Mutations in a nanobody modelled against the UPF0235 protein TVNIR_1335

An arginine near the end of a helix, offering a positive charge and a long aliphatic stem, marks the site on the UPF0235 protein TVNIR_1335 from Thioalkalivibrio. Nearby lie a short strand and the target's N-terminal tail. The binder is a nanobody. All structures and binding changes described here are computed, and none is measured in the laboratory.

Target sequence: MTAAPLPRLLQVRVKPGARVSELRPGDDGTWIARVKAPPVDGRANDELVALIARQFGVARRQIRIRRGASGRSKWVEVAD

Starting binder: EVQLVESGGGLVQAGGSLRLSCVASGITVRDSTLAWYRQPPGNERDWVATIRRSTLYYADSVKGRFTVSRDNAKNTLYLQMNSLEPEDTATYYCWDIGRRIWGQGTLVTVSS

Folding the sequences together gives this model.
């Protein structure tokens, strides 16, 4: 058995302006992020990257947020 | 073939301590990215801690009170919980992040 791979692509629904900063698995294979930052100037994205980095045990440089097709849903790549 | 089995839960008074175990089979704990999550009654699962390689990460709510460790010879991940509070009451799960595999959980009840 090789080491367990990390998920390479995550679908994350982002709720900005929240009272807490948290990342949870959803019921449908997606992730739900509540971030304190407002949805301006990439600050919500920076907070999301920090949450993923901590919870997946990866460096921030391994995380790339792709633009989503609709509003608050984002695709996030996690590189090796 | 991959299984994670949590144990060590129980009833403990506030201020007490408890050590949870997660015994793995089909994977090597040393080489896996594993996390502890907890689900308080009537709520969703919350992240508690992650271990990847030799680096440990903790949720702010447990930092300083909970410690993750592992015993590679027993292929087991541990969660040492100190200074327990009633808010720590939850079912605790071991989670293999890469394989997205959960254990069955072990219940911790902290009474005041």

Numbering is sequential along each chain and follows no antibody scheme. In the starting model, binder framework residues Trp47 and Asp60 meet the helix arginine, target Arg54, while Tyr37 and Glu44 meet the strand at target Pro25 and Arg24. CDR2 lies by the helix end, and CDR1 and CDR3 reach the tail. Each round mutates the incumbent, the best design up to that point.

Round 1. Gly26→Asn, Tyr58→Gln and Gly98→Glu in the binder give a design likely on par with the incumbent. CDR1 position 26 makes no lasting contact either way. In CDR2, Gln58 keeps the hydrogen bond to target Arg54, which uses the binder's backbone. In CDR3, Glu98 rests against target Pro5 and Leu6, which glycine only grazes, without evident gain. The starting design stays.

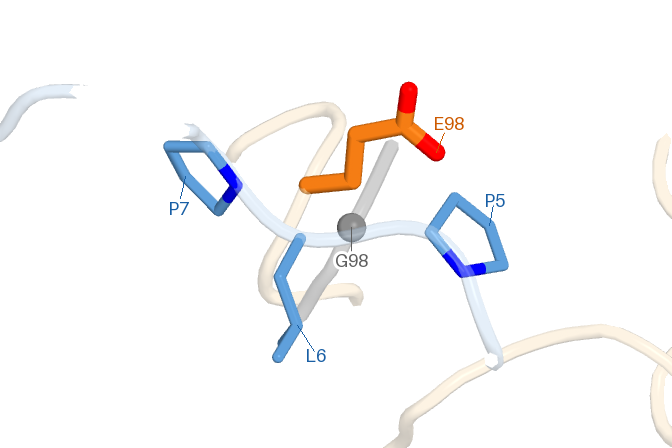
Binder Gly98→Glu beside target Pro5, Leu6 and Pro7, with the old side chain gray, the new one orange and target residues blue. In every panel, a dashed line is a polar contact in that particular model; the text follows the consensus of the predictions, so the two can differ.

Round 2. Here Tyr57→Glu in CDR2 is examined, and predicted binding is greatly diminished. The tyrosine lies against target Arg54 and Gly57, whereas the glutamate variant cannot be placed reliably. A negative charge might seem suited to the arginine, but it apparently cannot replace the ring's packing. The mutation is dropped.

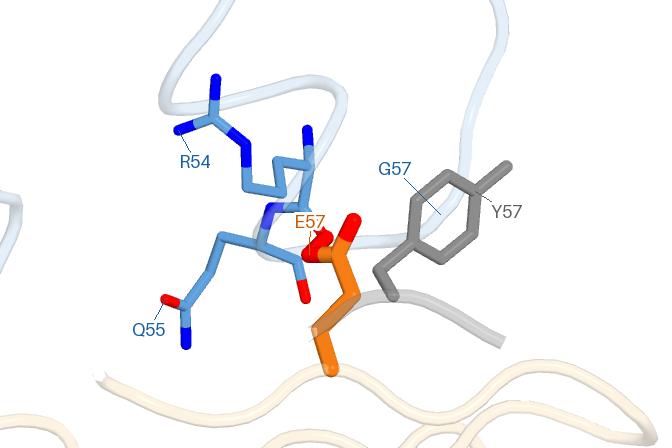
Binder Tyr57→Glu with target Arg54, Gln55 and Gly57.

Round 3. The computed verdict on Tyr57→Asn is much improved binding. Asparagine gives up contact with target Gly57, still leans on target Arg54 and adds a hydrogen bond to that residue's backbone. Carbonyls at a helix end often lack partners, so a short, neutral donor plausibly fits well. Binder Trp95 in CDR3 also gains contact with target Pro25. This variant becomes the incumbent.

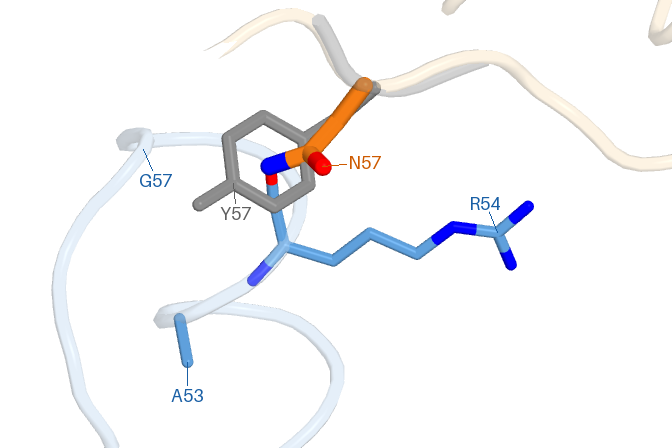
Binder Tyr57→Asn with target Ala53, Arg54 and Gly57.

Round 4. Introducing Ser32→Tyr and Arg52→Phe brings a steep decline in predicted binding. In CDR2, Arg52 spans target Leu6, Gly57 and Val58. The variant adopts a different pose, with Phe52 against target Ala4, Leu6 and Phe56, while Tyr32 in CDR1 just brushes target Ala4, where serine had no regular partner. Either ring could be displacing the binder, and neither is kept.

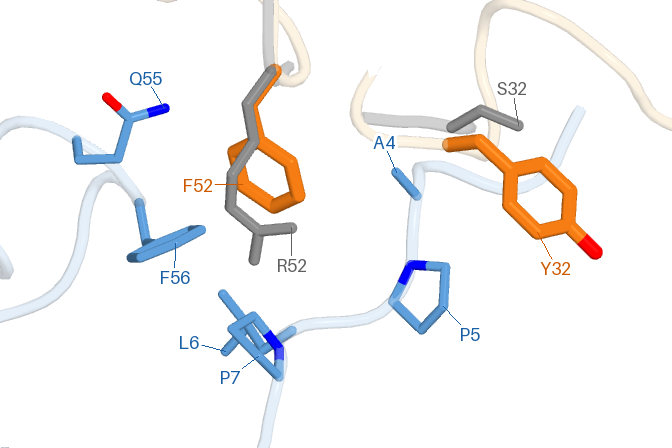
Binder Arg52→Phe and Ser32→Tyr with target Ala4 to Pro7, Gln55 and Phe56, the old binder overlaid on the new pose.

Round 5. Binding is evaluated for Asn57→Thr with Arg100→Phe, which together are predicted to hurt it. Threonine preserves both the packing and the backbone hydrogen bond at target Arg54. In CDR3, Phe100 settles on target Trp31, abandoning the arginine's contact with target Gly29 and its bond to the target Gly26 backbone. Binder Arg45 also loses a backbone hydrogen bond to target Arg24. Neither mutation can be singled out, and both are discarded.

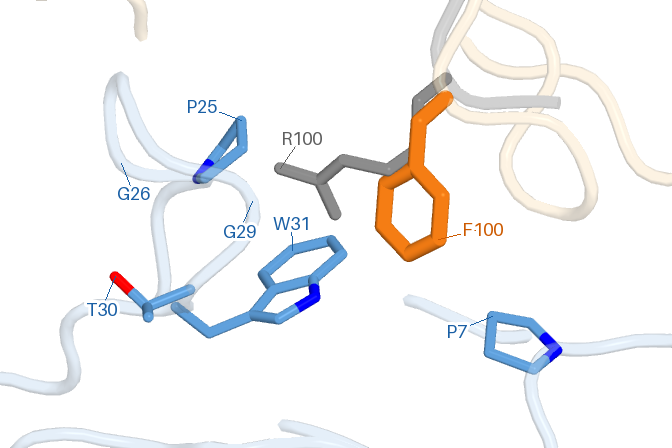
Binder Arg100→Phe near target Pro25, Gly26, Gly29 and Trp31.

Round 6. The Arg100→Ser variant is expected to bind much as the incumbent does. Serine makes none of the arginine's contacts with the target loop at Gly26 and Gly29, which suggests that these exposed interactions contribute little. The incumbent is unchanged.

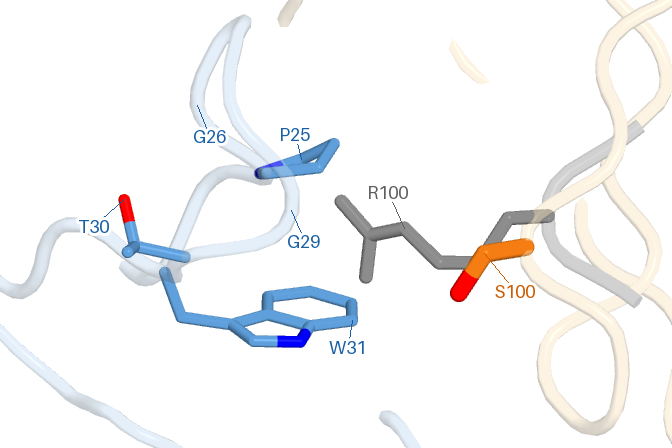
Binder Arg100→Ser near target Gly26, Gly29, Thr30 and Trp31.

Round 7. Asp96→Trp in CDR3 likely makes a poorer binder. The aspartate has no consistent target contact, whereas tryptophan reaches target Ala4, and binder Thr28 and Ile97 gain contacts with target Met1 and Leu6. However, binder Tyr37 loses its hydrogen bond to target Gln55, and binder Trp95 leaves target Pro25. The bulky ring seems to gain the tail at the expense of the central interface, and it is not retained.

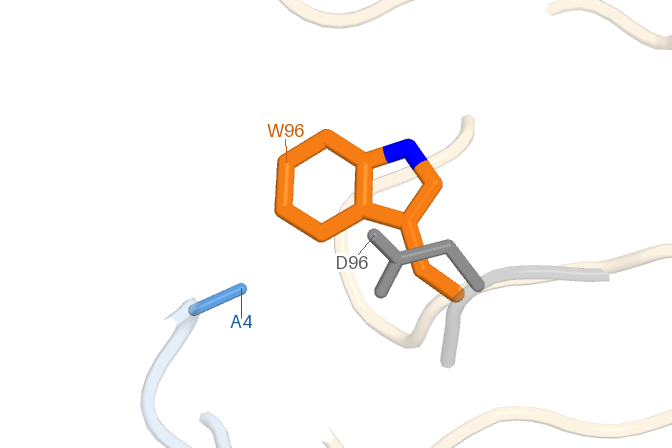
Binder Asp96→Trp beside target Ala4.

Round 8. Here Ile27→Phe, Arg52→Ser and Tyr58→Phe are examined, and modelled binding is sharply diminished. No dependable pose emerges. In the incumbent, CDR1 Ile27 has no stable target contact and Tyr58 bonds through its backbone. Shortening Arg52, which reaches target Leu6, Gly57 and Val58, is therefore the most plausible cause, though it is not isolated. All three are dropped.

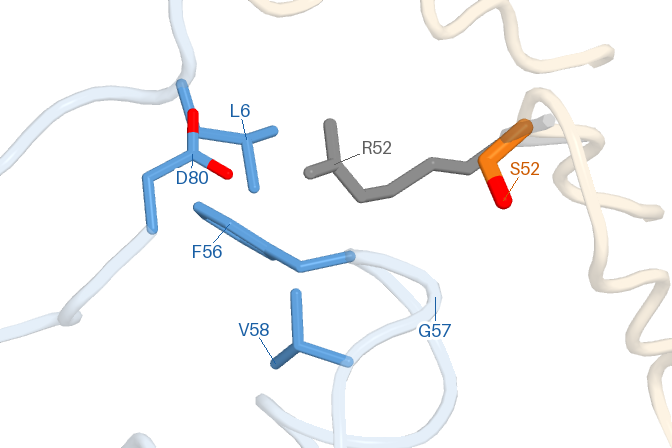
Binder Arg52→Ser with target Leu6, Phe56, Gly57 and Val58, the variant overlaid on the earlier pose.

Round 9. For Asp31→Thr with Ile97→Phe, the predicted verdict is greatly improved binding. In CDR3, Ile97 touches target Pro7 and Phe56, whereas Phe97 nestles among target Leu6, Trp31, Gln55 and Phe56. In CDR1, Thr31 only skims target Ala3, on which the aspartate rested. Binder Arg45 and Asp46 lose a backbone hydrogen bond and a salt bridge, respectively, to target Arg24. An aromatic ring filling a largely hydrophobic pocket is the likeliest explanation for the gain, although the mutations arrive together. Both are carried forward.

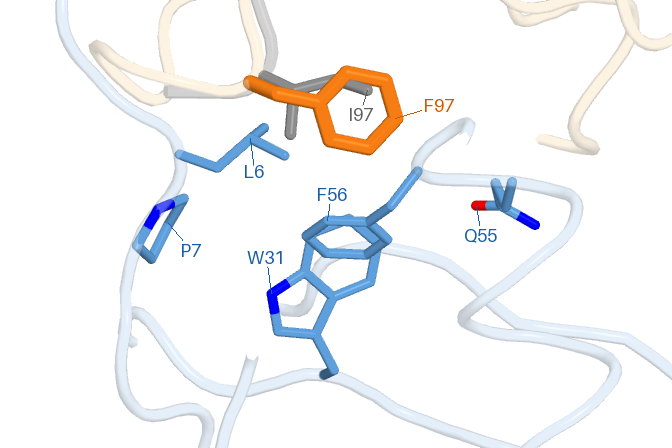
Binder Ile97→Phe among target Leu6, Pro7, Trp31, Gln55 and Phe56.

Round 10. Introducing Thr31→Asp and Asn57→Asp gives a decline in computed binding. Position 31 has only a glancing contact with target Ala3 in either form. Asp57 forms a salt bridge with target Arg54 but loses the bond to its backbone, since a carboxylate cannot donate to a carbonyl. That exchange may be unfavorable, though the added charge at 31 could also matter. The incumbent stands.

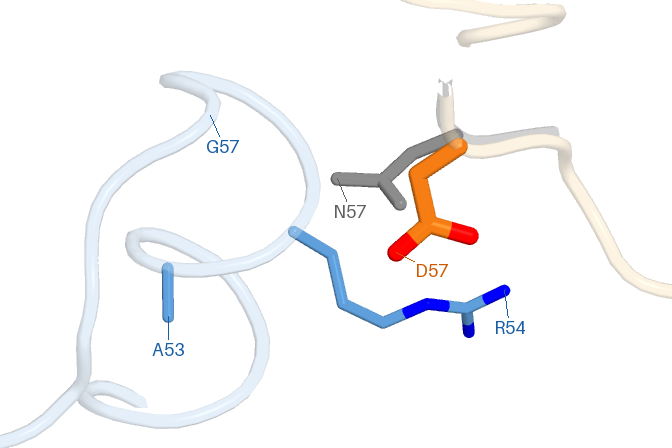
Binder Asn57→Asp with target Ala53, Arg54 and Gly57.

Round 11. Binding is evaluated for Thr28→Ile, Leu56→Ile and Arg100→Ala, which as a set are predicted neither to help nor to hurt. CDR1 position 28 trades a hydrogen bond to the target Met1 backbone for packing on that residue. CDR2 position 56 stays clear of the target. Ala100 gives up contacts with target Gly29 and Thr30, again suggesting that this arginine is dispensable. None is adopted.

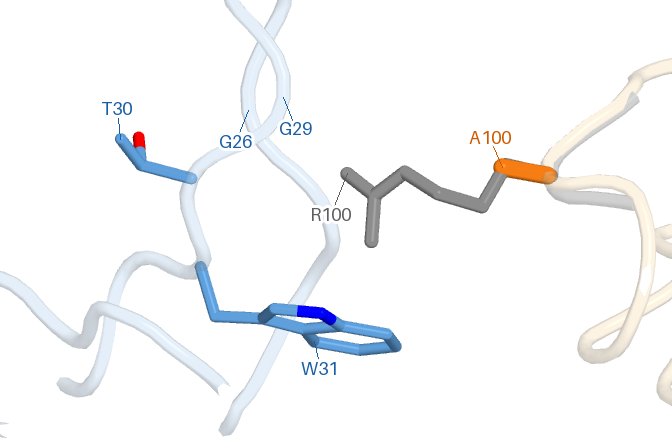
Binder Arg100→Ala near target Gly26, Gly29, Thr30 and Trp31.

Round 12. The variant with Thr28→Leu, Thr31→Val and Arg52→Ser is expected to bind far worse. Its position on the target is uncertain, so no new contacts can be described. Leucine cannot make the threonine's side-chain hydrogen bond at target Met1, and valine is a modest change near target Ala3. The feature shared with round 8 is the removal of Arg52 from between target Leu6 and Gly57. The set is rejected.

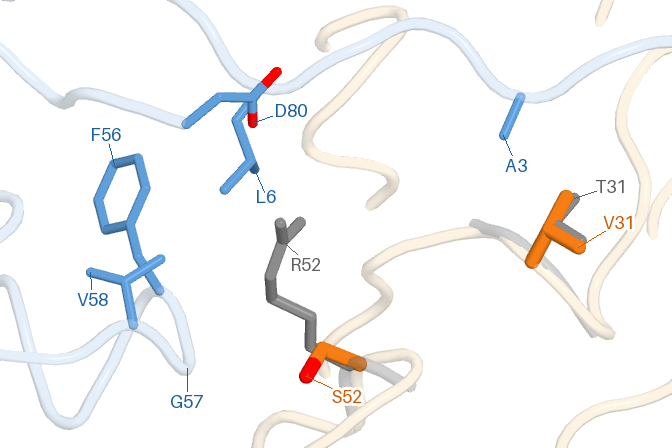
Binder Arg52→Ser and Thr31→Val with target Ala3, Leu6, Gly57 and Val58, the variant overlaid on the earlier pose.

Round 13. Thr31→Val, Thr55→Ile and Arg99→Tyr likely make a better binder. Val31 moves from the edge of target Ala3 to rest on target Met1. In CDR2, Ile55 covers target Gly57, which threonine scarcely reaches. In CDR3, Tyr99 keeps the arginine's packing on target Ala3 and Ala4 but loses its bond to the target Thr2 backbone. Binder Arg52 gains a hydrogen bond to the target Gly57 backbone. Less polar side chains plausibly suit these nonpolar surfaces, though the credit cannot be divided. All three enter the incumbent.

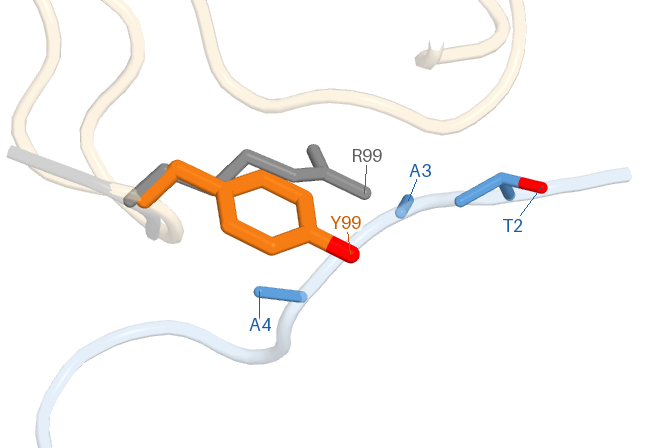
Binder Arg99→Tyr alongside target Thr2, Ala3 and Ala4.

Round 14. Here Asn57→Ile and Tyr99→Phe are examined, and predicted binding is severely diminished. The model finds no convincing placement. Phenylalanine retains the ring that lay on target Ala3 and Ala4, whereas isoleucine has no donor for the target Arg54 backbone. Position 57 is thus the stronger suspect, and neither mutation is kept.

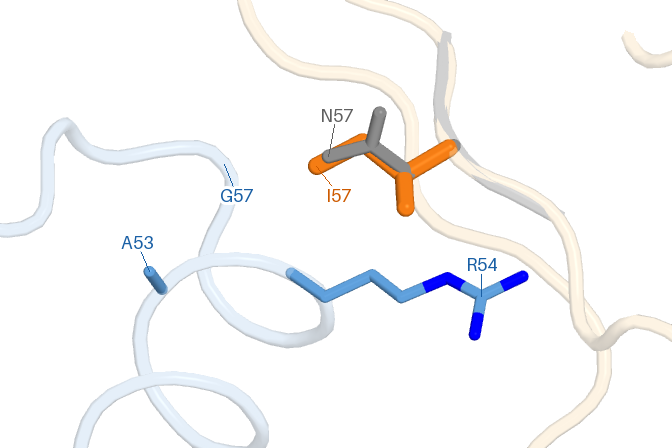
Binder Asn57→Ile with target Ala53, Arg54 and Gly57, the variant overlaid on the earlier pose.

Round 15. The computed verdict on Trp95→Ile is much worsened binding. The tryptophan packs against target Pro25, which isoleucine hardly reaches, and binder Phe97 also loses contact with target Gln55. Proline rings associate well with aromatic faces, and the broad indole may additionally support the neighboring pocket contacts. Trp95 stays.

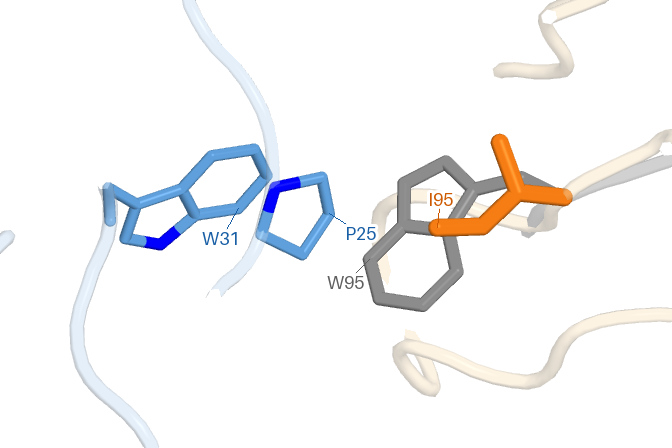
Binder Trp95→Ile with target Pro25 and Trp31.

Round 16. Introducing Ile55→Met and Tyr99→Ile brings a decline in modelled binding. Methionine still covers target Gly57. Ile99 holds target Ala4 but releases target Ala3, which binder Val31 now contacts. A flat ring may cover the two alanines better, or the flexible methionine may carry a cost. Both mutations are set aside.

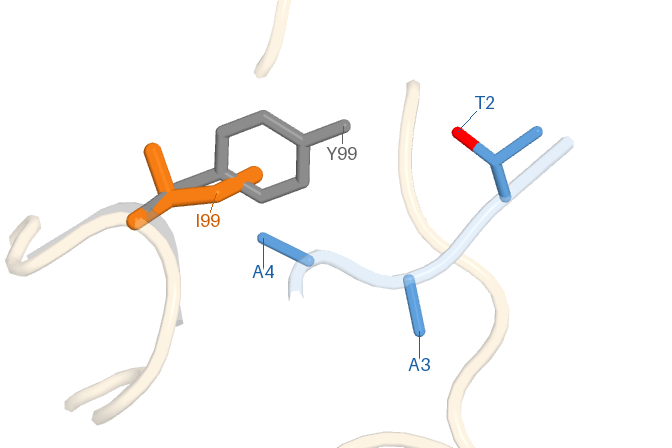
Binder Tyr99→Ile alongside target Thr2, Ala3 and Ala4.

Round 17. Binding is evaluated for Ile55→Thr, Asn57→Tyr and Phe97→Ile, which are predicted to hurt it badly. All three restore starting residues. Thr55 leaves target Gly57, and Tyr57 touches that glycine but forfeits the bond to the target Arg54 backbone. Ile97 keeps target Leu6 and Phe56 and picks up Pro7, but loses Trp31 and Gln55. Binder Tyr37 gains contact with target Trp31 while losing its bond to target Gln55, and binder Trp95 slips off target Pro25. These losses agree with the earlier gains, and the incumbent holds.

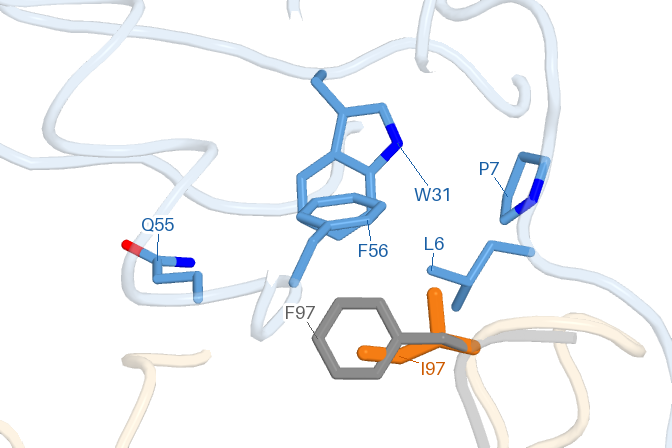
Binder Phe97→Ile among target Leu6, Pro7, Trp31, Gln55 and Phe56.

Round 18. The Gly26→Asp variant is expected to bind about as well as the incumbent. Both residues merely brush target Thr2, so the added charge probably lies too far out to matter. Glycine is retained.

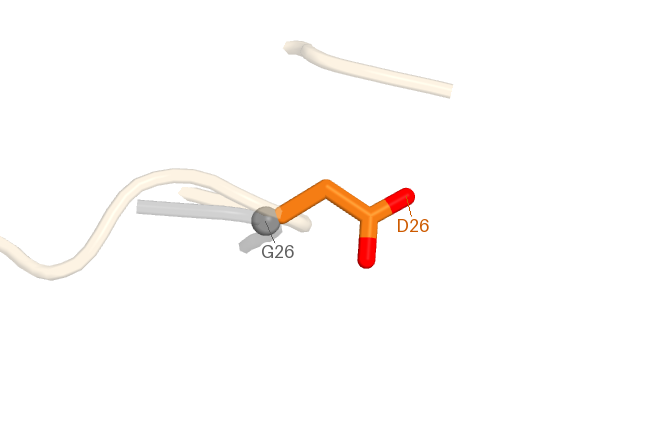
Binder Gly26→Asp, with no target residue near enough to be drawn.

Round 19. Arg52→Leu with Tyr58→Phe likely makes a far poorer binder. No trustworthy pose is found. Leucine is nonpolar like the arginine's stem, which rests on target Leu6 and Gly57, but it cannot hydrogen-bond to the target Gly57 backbone. Phenylalanine could in principle keep the backbone bond from position 58 to target Arg54. Suspicion again falls on position 52, although Tyr58→Phe also appears in round 8. Both are dropped.

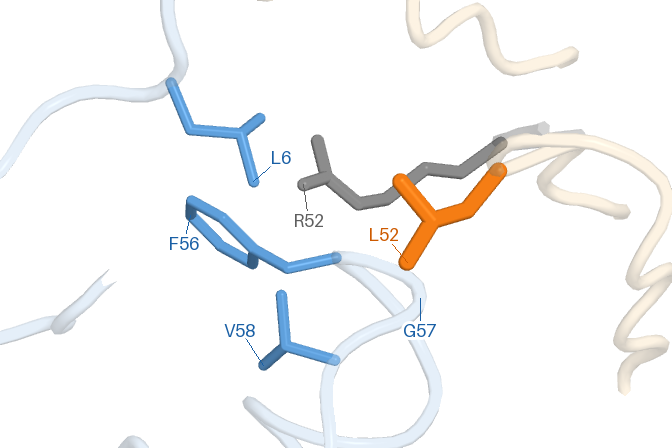
Binder Arg52→Leu with target Leu6, Phe56, Gly57 and Val58, the variant overlaid on the earlier pose.

The best design overall is that of round 13, carrying Asp31→Val, Thr55→Ile, Tyr57→Asn, Ile97→Phe and Arg99→Tyr relative to the start. It is predicted to bind far better than the starting nanobody, and its interface is modelled with confidence.

Final binder: EVQLVESGGGLVQAGGSLRLSCVASGITVRVSTLAWYRQPPGNERDWVATIRRSILNYADSVKGRFTVSRDNAKNTLYLQMNSLEPEDTATYYCWDFGYRIWGQGTLVTVSS

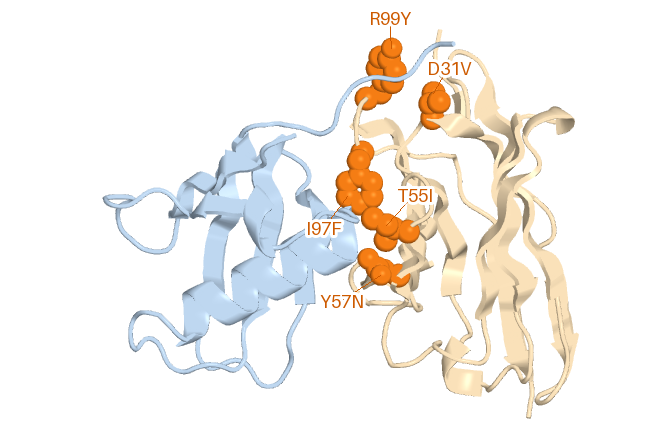
The final complex, with the target pale blue, the binder pale orange and side chains that differ from the start as orange spheres.

The predictions favor a binder that combines hydrogen bonds at the target's helix end with aromatic packing beside it. At binder position 57 they favor asparagine, a short, neutral donor to the target Arg54 backbone. At position 95 they favor tryptophan against target Pro25, and at 97, less directly, phenylalanine among target Leu6, Trp31, Gln55 and Phe56. Arg52 appears worth keeping between target Leu6 and Gly57, since every variant lacking it fares much worse, though it is never mutated alone. The framework contacts of Tyr37, Glu44, Trp47 and Asp60 are present in both the starting and final models but are not tested by mutation.

Around this core, the predictions favor binder Val31, Ile55 and Tyr99 as a group, covering the target's tail and Gly57. Binder position 26 tolerates asparagine or aspartate, and position 100 tolerates small residues. The changes to avoid, on this computed evidence, are an acidic or purely aliphatic side chain at 57, isoleucine in place of the ring at 95, and bulk at 96 that gains the tail while loosening contacts with target Pro25 and Gln55.